The target is a DUF503 domain-containing protein from Bacillota.

Target sequence: MITAICNIEIYIYESNSLKDKRKVIKSLMNRIRERYNVSVSETDYNEKWNRAVISVAHVSNSRVLGEQIIDKVIDFIEKDGRVEITNTERMTY

Starting nanobody (VHH), numbered sequentially along the chain: QVQLQESGGGLVQAGGSLRLSCAASGNSDALLRAGWYRQAPGKEREFVAAISGSGKTKYADSVKGRFTISRDNAKNTVYLQMNSLKPEDTAVYYCASIGGDYWGQGTQVTVSS

Predicted starting complex, target first:
Amino acid sequence: MITAICNIEIYIYESNSLKDKRKVIKSLMNRIRERYNVSVSETDYNEKWNRAVISVAHVSNSRVLGEQIIDKVIDFIEKDGRVEITNTERMTY
Amino acid sequence: QVQLQESGGGLVQAGGSLRLSCAASGNSDALLRAGWYRQAPGKEREFVAAISGSGKTKYADSVKGRFTISRDNAKNTVYLQMNSLKPEDTAVYYCASIGGDYWGQGTQVTVSS
Repeated sequence: MITAICNIEIYIYESNSLKDKRKVIKSLMNRIRERYNVSVSETDYNEKWNRAVISVAHVSNSRVLGEQIIDKVIDFIEKDGRVEITNTERMTY
Repeated sequence: QVQLQESGGGLVQAGGSLRLSCAASGNSDALLRAGWYRQAPGKEREFVAAISGSGKTKYADSVKGRFTISRDNAKNTVYLQMNSLKPEDTAVYYCASIGGDYWGQGTQVTVSS
């Protein structure tokens, strides 16, 4: 059993409030869940109005599949256009 | 210790052009990810443009095709070329470090009809 995890720090370009950020983050996470077989949650900077950490996890029996899915999620976030990825941290268990 | 300084603002007639500059002082990568924001009197601050560390650019819909952001890493300077200016572009323009907490003091742009 392989668990692939990535912590993705993002900055939200067009946020002026915690409400603005949460609307963007909820939308982004829902779109990720719709497209990829992953668990996704906001895991840090929850009280910051212009940034967040989104954590993604995938379970399978393939390290390569787990890495590919994380790559696809990162690419999806980069193409979204509302946020900038400022850091990523990968882990595998 | 990082300071961001905007320049290049002024008064221009509609249809005209201006080029804004943002220089960072201090020993930092403050403009590695950089953006321009603007604020008109009585309105909220609004995103204008951003440039990423890789050079990828993003623009607000209201300025696409008219404004261009660029960066000169050797000079630690970011530019905003503003063409086909409209009266609604009138605002104070702020340079910002994306992901950091550095902002310039702002430069006034006024577009007359």

Every structure and every effect on binding below is a computer prediction, not a measurement.

## Step 1: p.Arg33His/p.Ile98Phe

According to the prediction, p.Arg33His/p.Ile98Phe makes the binder better at holding the target. In CDR1, His33 trades arginine's salt bridge with target Glu84 for a hydrogen bond, still resting against Glu84 and Thr86. In CDR3, Ile98 lies against target Tyr11, while the larger Phe98 also reaches Tyr13 and Glu84. Binder Asp101 gains a hydrogen bond to target Asn50.

An aromatic ring plausibly suits this tyrosine-lined patch, though the mutations arrive together and neither can claim the credit. This variant becomes the incumbent, the design that further mutations build on and are compared with.

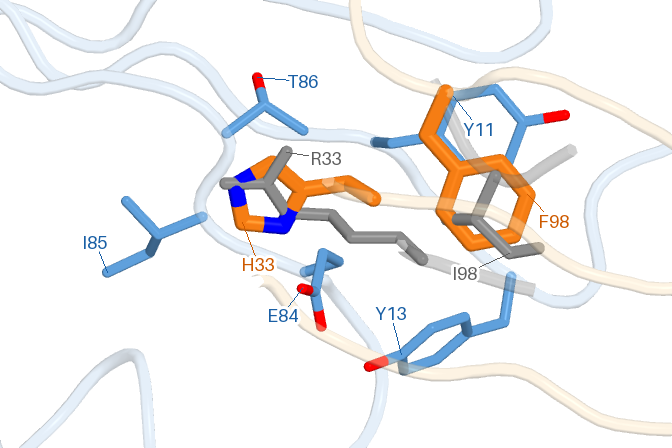
The p.Arg33His/p.Ile98Phe mutations, with old side chains in gray, new ones in orange, and target Tyr11, Tyr13, Glu84, Ile85 and Thr86 in blue. In every panel, a dashed line is a polar contact in that particular model; the description keeps to bonds found in a majority of the models.

## Step 2: p.Gly53Ser

Bottom line on p.Gly53Ser: predicted binding is about the same. Glycine and serine at this CDR2 position both just graze target Glu84, so the added hydroxyl seems to find nothing useful to do. Gly53 stays.

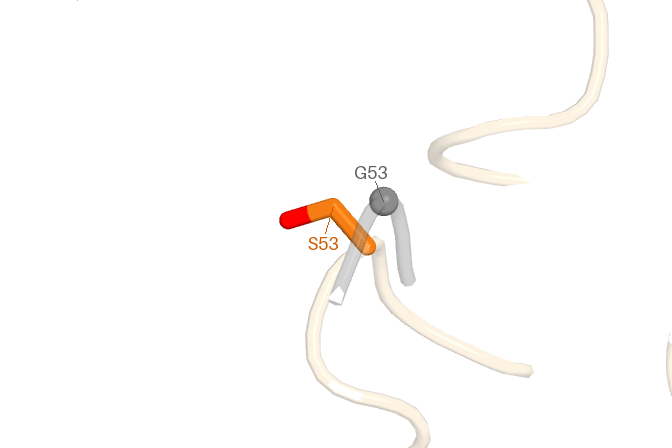
The p.Gly53Ser site, with no target residue near enough to draw.

## Step 3: p.Phe98Ser

Set against the incumbent, p.Phe98Ser is predicted to be a far weaker binder. The variant cannot be placed reliably on the target. Small, polar serine probably cannot cover the surface that the ring spans across target Tyr11, Tyr13 and Glu84. Phe98 is kept.

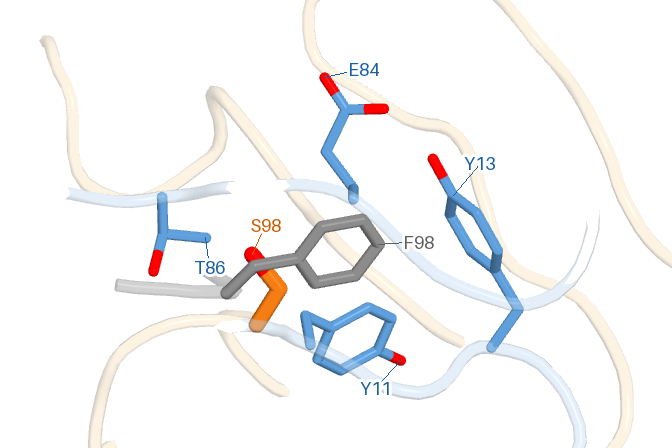
The p.Phe98Ser mutation beside target Tyr11, Tyr13, Glu84 and Thr86.

## Step 4: p.His33Phe

In the prediction, p.His33Phe leaves the binder much worse at holding the target. No dependable bound arrangement emerges. Phenylalanine keeps a flat ring but lacks histidine's nitrogens, so losing the hydrogen bond to target Glu84 is a likely cause, perhaps along with the added bulk. His33 remains.

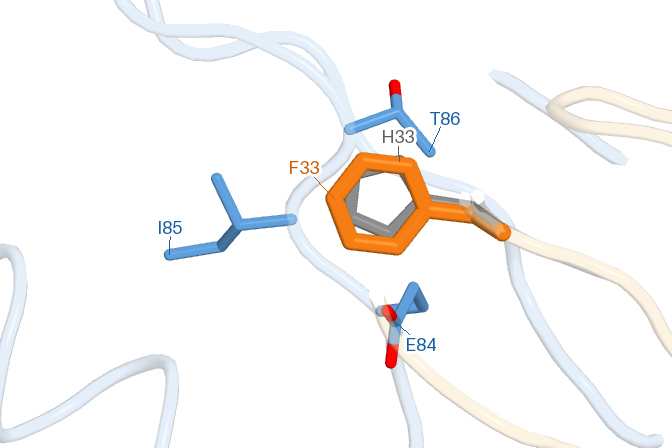
The p.His33Phe variant laid onto the earlier pose, by target Glu84, Ile85 and Thr86.

## Step 5: p.Phe98Tyr

The computed verdict on p.Phe98Tyr: much poorer binding. Tyrosine adds only a hydroxyl to the ring that meets target Tyr11, Tyr13 and Glu84, yet the binder's placement becomes uncertain. There may be no room or hydrogen-bond partner for that polar tip. The incumbent stands.

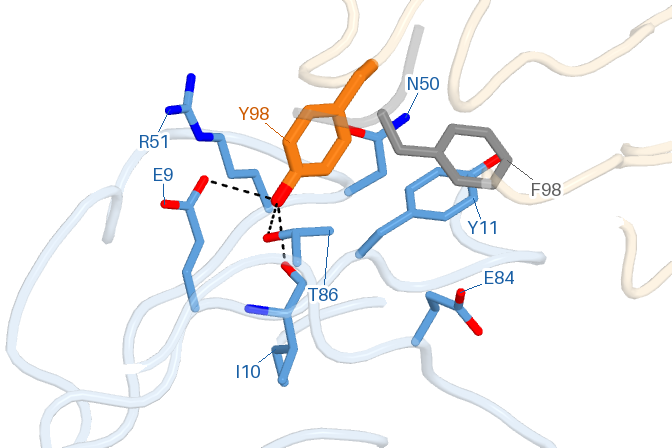
The p.Phe98Tyr mutation among target residues including Tyr11, Asn50, Arg51 and Glu84.

## Step 6: p.Ser52Gly

The p.Ser52Gly variant is modelled as a stronger binder than the incumbent. This CDR2 position only brushes target Glu84 before and after, so the contacts do not explain the gain. Glycine's backbone freedom might let the loop settle more comfortably. Gly52 is carried forward.

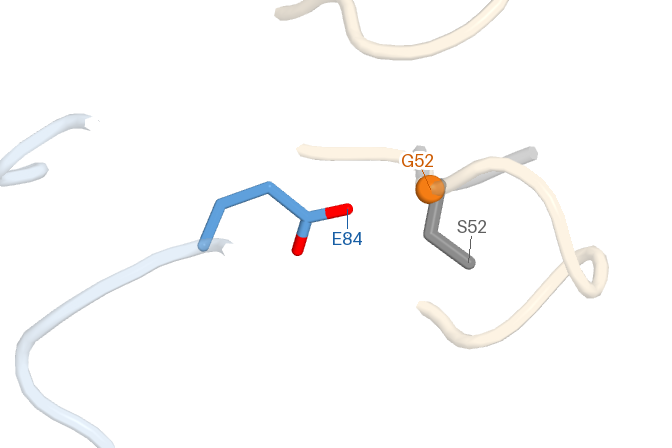
The p.Ser52Gly mutation next to target Glu84.

## Step 7: p.His33Arg/p.Lys58Tyr

According to the prediction, p.His33Arg/p.Lys58Tyr loosens the binder's hold. Arg33 replaces histidine's hydrogen bond to target Glu84 with a salt bridge and leans on Tyr11 and Thr86. In CDR2, Tyr58 keeps lysine's contact with target Tyr13 but drops its hydrogen bond to the Gly81 backbone.

The binder also shifts. Its Tyr37 now rests against target Trp49 instead of Tyr13, and its Gly53 backbone gains a hydrogen bond to target Glu84. Meanwhile its Phe98 loses contact with Glu84, and its Gly99 backbone lets go of target Arg51. Either mutation could be responsible, and neither is kept.

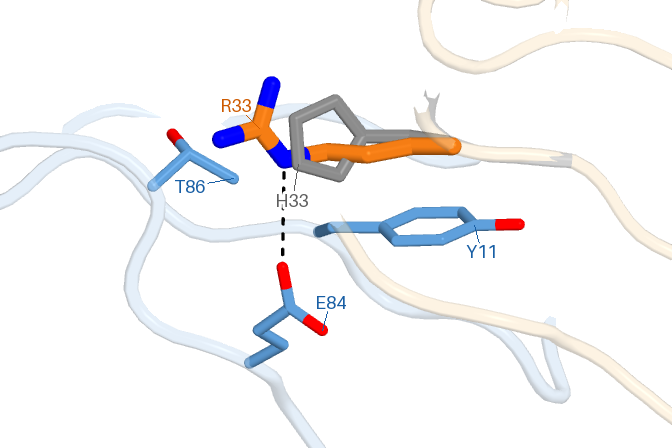
The p.His33Arg mutation with target Tyr11, Glu84 and Thr86, the old binder laid onto the new pose.

## Step 8: p.Ala50Thr/p.Phe98Tyr

Bottom line on p.Ala50Thr/p.Phe98Tyr: far poorer predicted binding. The complex is too uncertain to read contacts from. Ala50 in CDR2 sits against target Tyr13, where threonine might crowd, but Tyr98 alone already produces a large drop, so threonine's effect is unknown. Both are discarded.

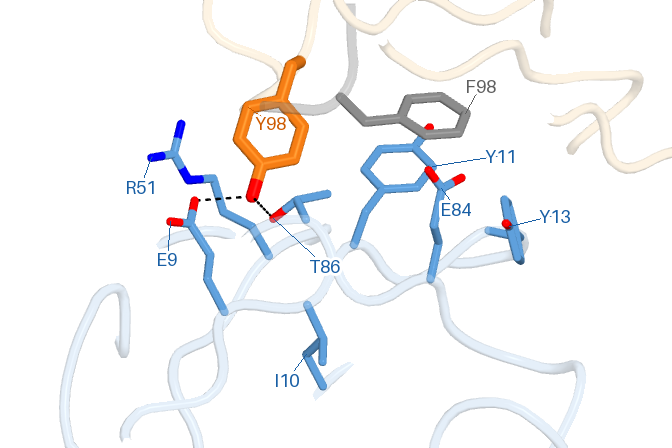
The p.Phe98Tyr mutation near target residues including Tyr11, Tyr13, Arg51 and Glu84.

## Step 9: p.Phe98Tyr

Tried alone again, p.Phe98Tyr is computed to be a much weaker binder than the incumbent. As in step 5, phenylalanine's fit against the target tyrosines gives way to an unsettled complex. Phe98 stays.

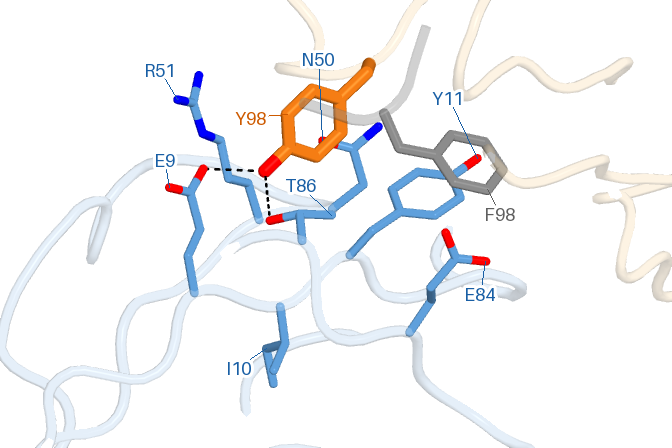
The p.Phe98Tyr site with target neighbours including Tyr11, Asn50, Arg51 and Glu84.

## Step 10: p.Gly99Gln

The prediction has p.Gly99Gln improving the binder's hold on the target. In CDR3, the Gly99 backbone hydrogen-bonds to target Arg51, whereas Gln99 merely skims target Thr86. That exchange does not account for the gain, though replacing a flexible glycine could steady the loop beside binder Phe98. Gln99 joins the incumbent.

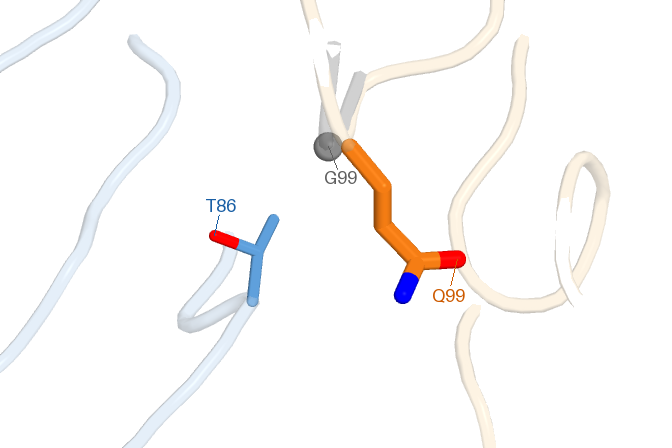
The p.Gly99Gln mutation beside target Thr86.

## Step 11: p.Gly100Tyr

The computed verdict on p.Gly100Tyr: binding essentially unaffected. Like glycine, tyrosine at this CDR3 position makes only glancing contact with target Arg51. A large ring apparently adds little without a surface to lie against, and Gly100 is retained.

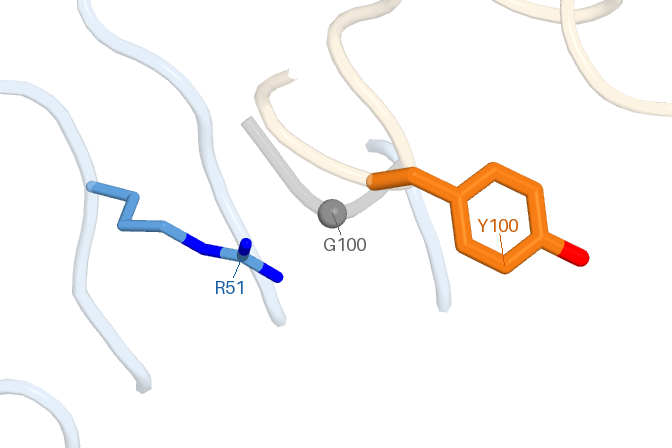
The p.Gly100Tyr mutation near target Arg51.

## Step 12: p.Leu32Glu

Compared with the incumbent, p.Leu32Glu is expected to be a weaker binder. Neither residue at this CDR1 position touches the target consistently, so contacts offer no explanation. Swapping a hydrophobic side chain for a charged one may disturb the loop that presents binder His33. Leu32 stays.

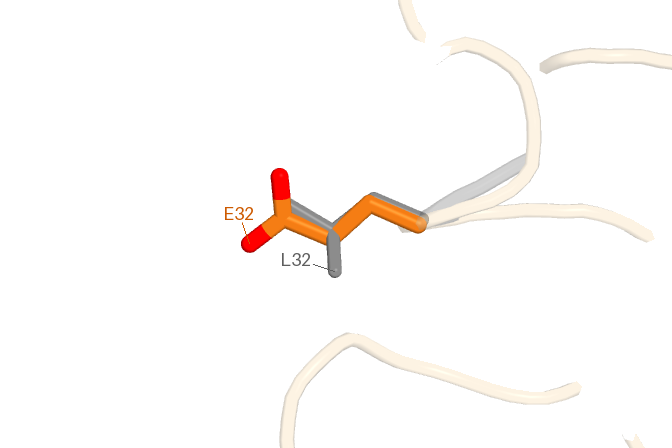
The p.Leu32Glu site, with no target residue within drawing range.

## Step 13: p.Phe98Ile

According to the prediction, p.Phe98Ile makes the binder far worse at holding the target. Restoring the starting residue leaves no trustworthy placement in this background. Isoleucine is hydrophobic too, which suggests that spanning target Tyr11, Tyr13 and Glu84 depends on phenylalanine's shape and reach. The reversion is dropped.

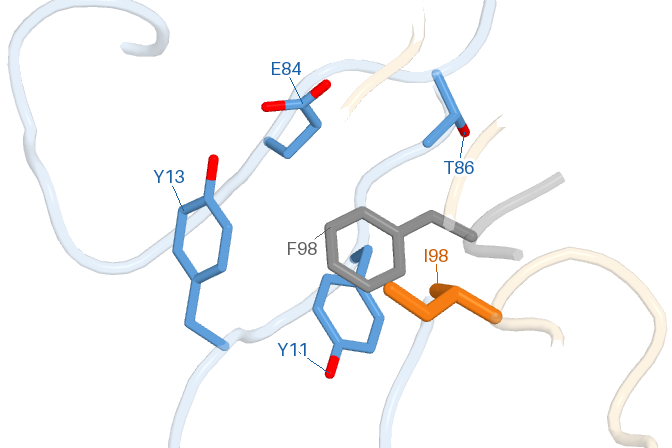
The p.Phe98Ile mutation with target Tyr11, Tyr13, Glu84 and Thr86.

## Step 14: p.Gly53Ser

Bottom line on p.Gly53Ser, now next to Gly52: predicted binding is about unchanged. Glycine's faint contact with target Glu84 gives way to no consistent contact, so little seems to be at stake. The incumbent keeps Gly53.

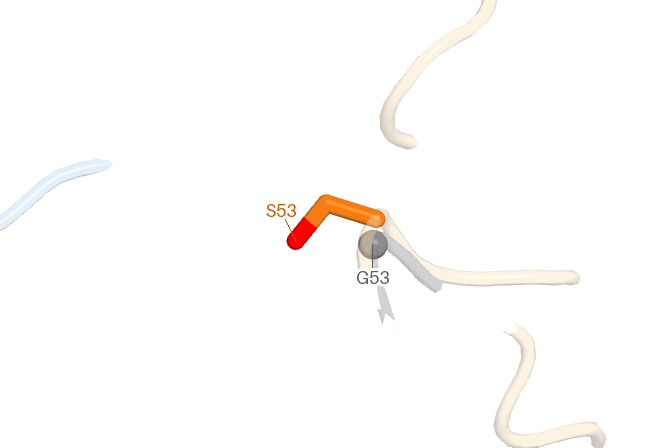
The p.Gly53Ser mutation, with no target residue close enough to show.

## Step 15: p.Asp101Leu

Set against the incumbent, p.Asp101Leu is modelled as a far weaker binder. Asp101 in CDR3 hydrogen-bonds to target Asn50 and lies against Arg51. Leucine touches both, plus target Tyr11, but its side chain cannot form that bond.

In the framework, binder Tyr37 gains a hydrogen bond to target Tyr11, while binder Arg45 loses its backbone hydrogen bond to target Asn16 and its contact with Trp49. The polar, positively charged Asn50 and Arg51 patch probably suits a carboxylate better than a hydrocarbon. Asp101 remains.

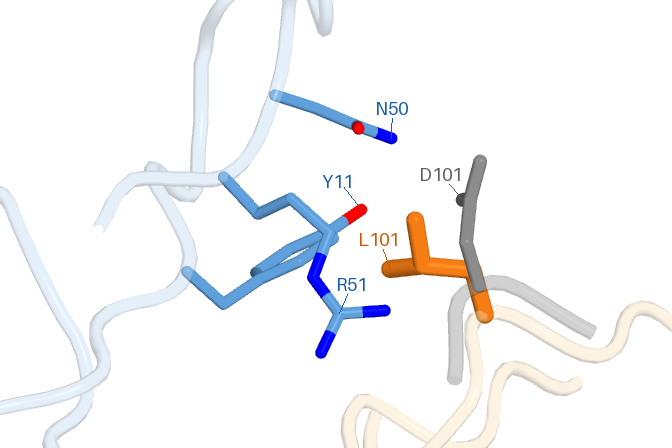
The p.Asp101Leu mutation among target Tyr11, Asn50 and Arg51.

## Step 16: p.Phe98Tyr

With Gly52 and Gln99 in place, p.Phe98Tyr is predicted to weaken the binder's hold severely. Again no convincing complex forms, so those nearby changes do not appear to make the hydroxyl any more welcome. Phe98 is kept.

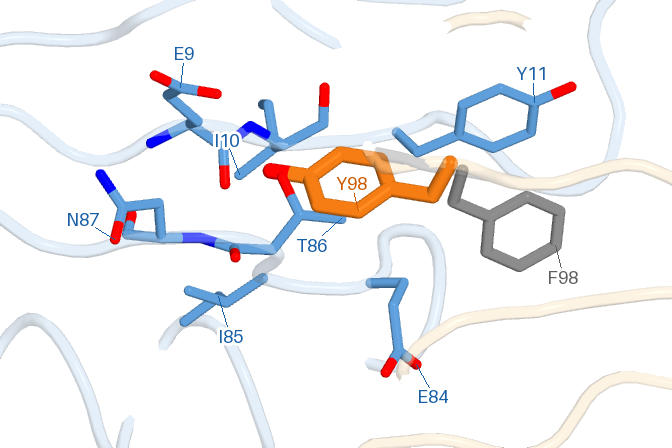
The p.Phe98Tyr variant laid onto the earlier pose, near target residues including Tyr11, Glu84 and Thr86.

## Step 17: p.Phe98Glu

The computed verdict on p.Phe98Glu: much poorer binding. The binder's position on the target is left unresolved. Glutamate removes the ring from target Tyr11 and Tyr13 and would bring a negative charge near target Glu84, both plausible penalties. The incumbent is unchanged.

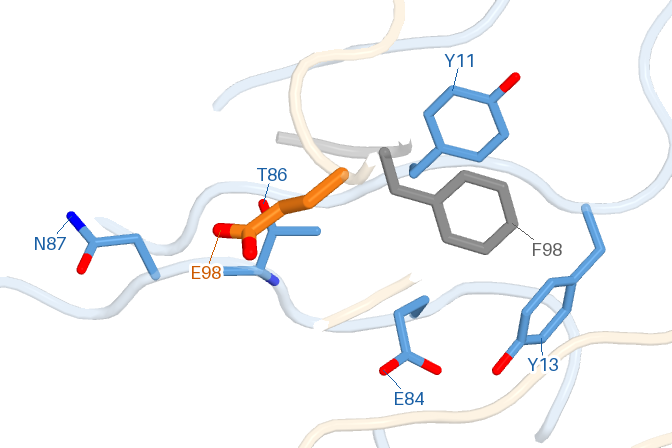
The p.Phe98Glu variant laid onto the earlier pose, by target Tyr11, Tyr13, Glu84, Thr86 and Asn87.

## The resulting design

The best design overall carries p.Arg33His/p.Ser52Gly/p.Ile98Phe/p.Gly99Gln. It is predicted to bind far better than the starting nanobody, with moderate confidence in the modelled interface.

Final sequence: QVQLQESGGGLVQAGGSLRLSCAASGNSDALLHAGWYRQAPGKEREFVAAIGGSGKTKYADSVKGRFTISRDNAKNTVYLQMNSLKPEDTAVYYCASFQGDYWGQGTQVTVSS

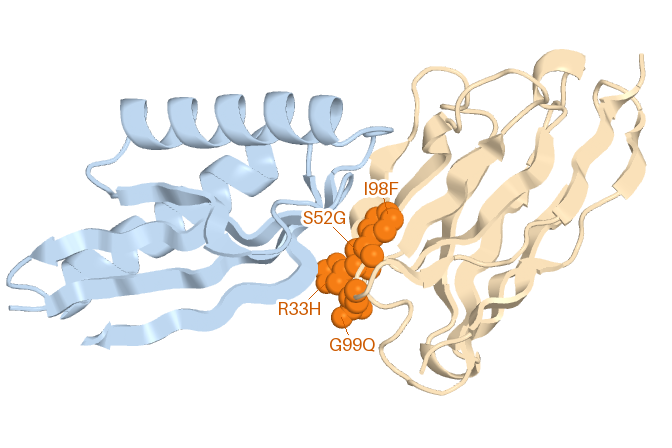
The whole final complex, with the target in pale blue, the binder in pale orange and side chains that differ from the start as orange spheres.

The predictions favor phenylalanine at binder position 98, spread across target Tyr11, Tyr13 and Glu84. Around it they favor polar partners for polar target residues: His33 hydrogen-bonding to Glu84, and Asp101 to Asn50 beside Arg51. Binder Gly52 and Gln99 also help, for reasons the contacts leave open, while serine at 53 and tyrosine at 100 add nothing evident.

The rest of the modelled interface comes from residues present at the start. Binder Tyr37, Phe47, Ala50 and Lys58 gather around target Tyr13, and binder Arg45 engages target Asn16 and Trp49. None is mutated alone, so their preferences remain untested.

The predictions argue against serine, isoleucine, glutamate or even tyrosine at binder position 98, against hydrophobic replacements that remove the hydrogen bonds at 33 and 101, and against glutamate in place of Leu32. What they favor for this target is a plain aromatic ring on its tyrosine patch, with the surrounding hydrogen bonds intact.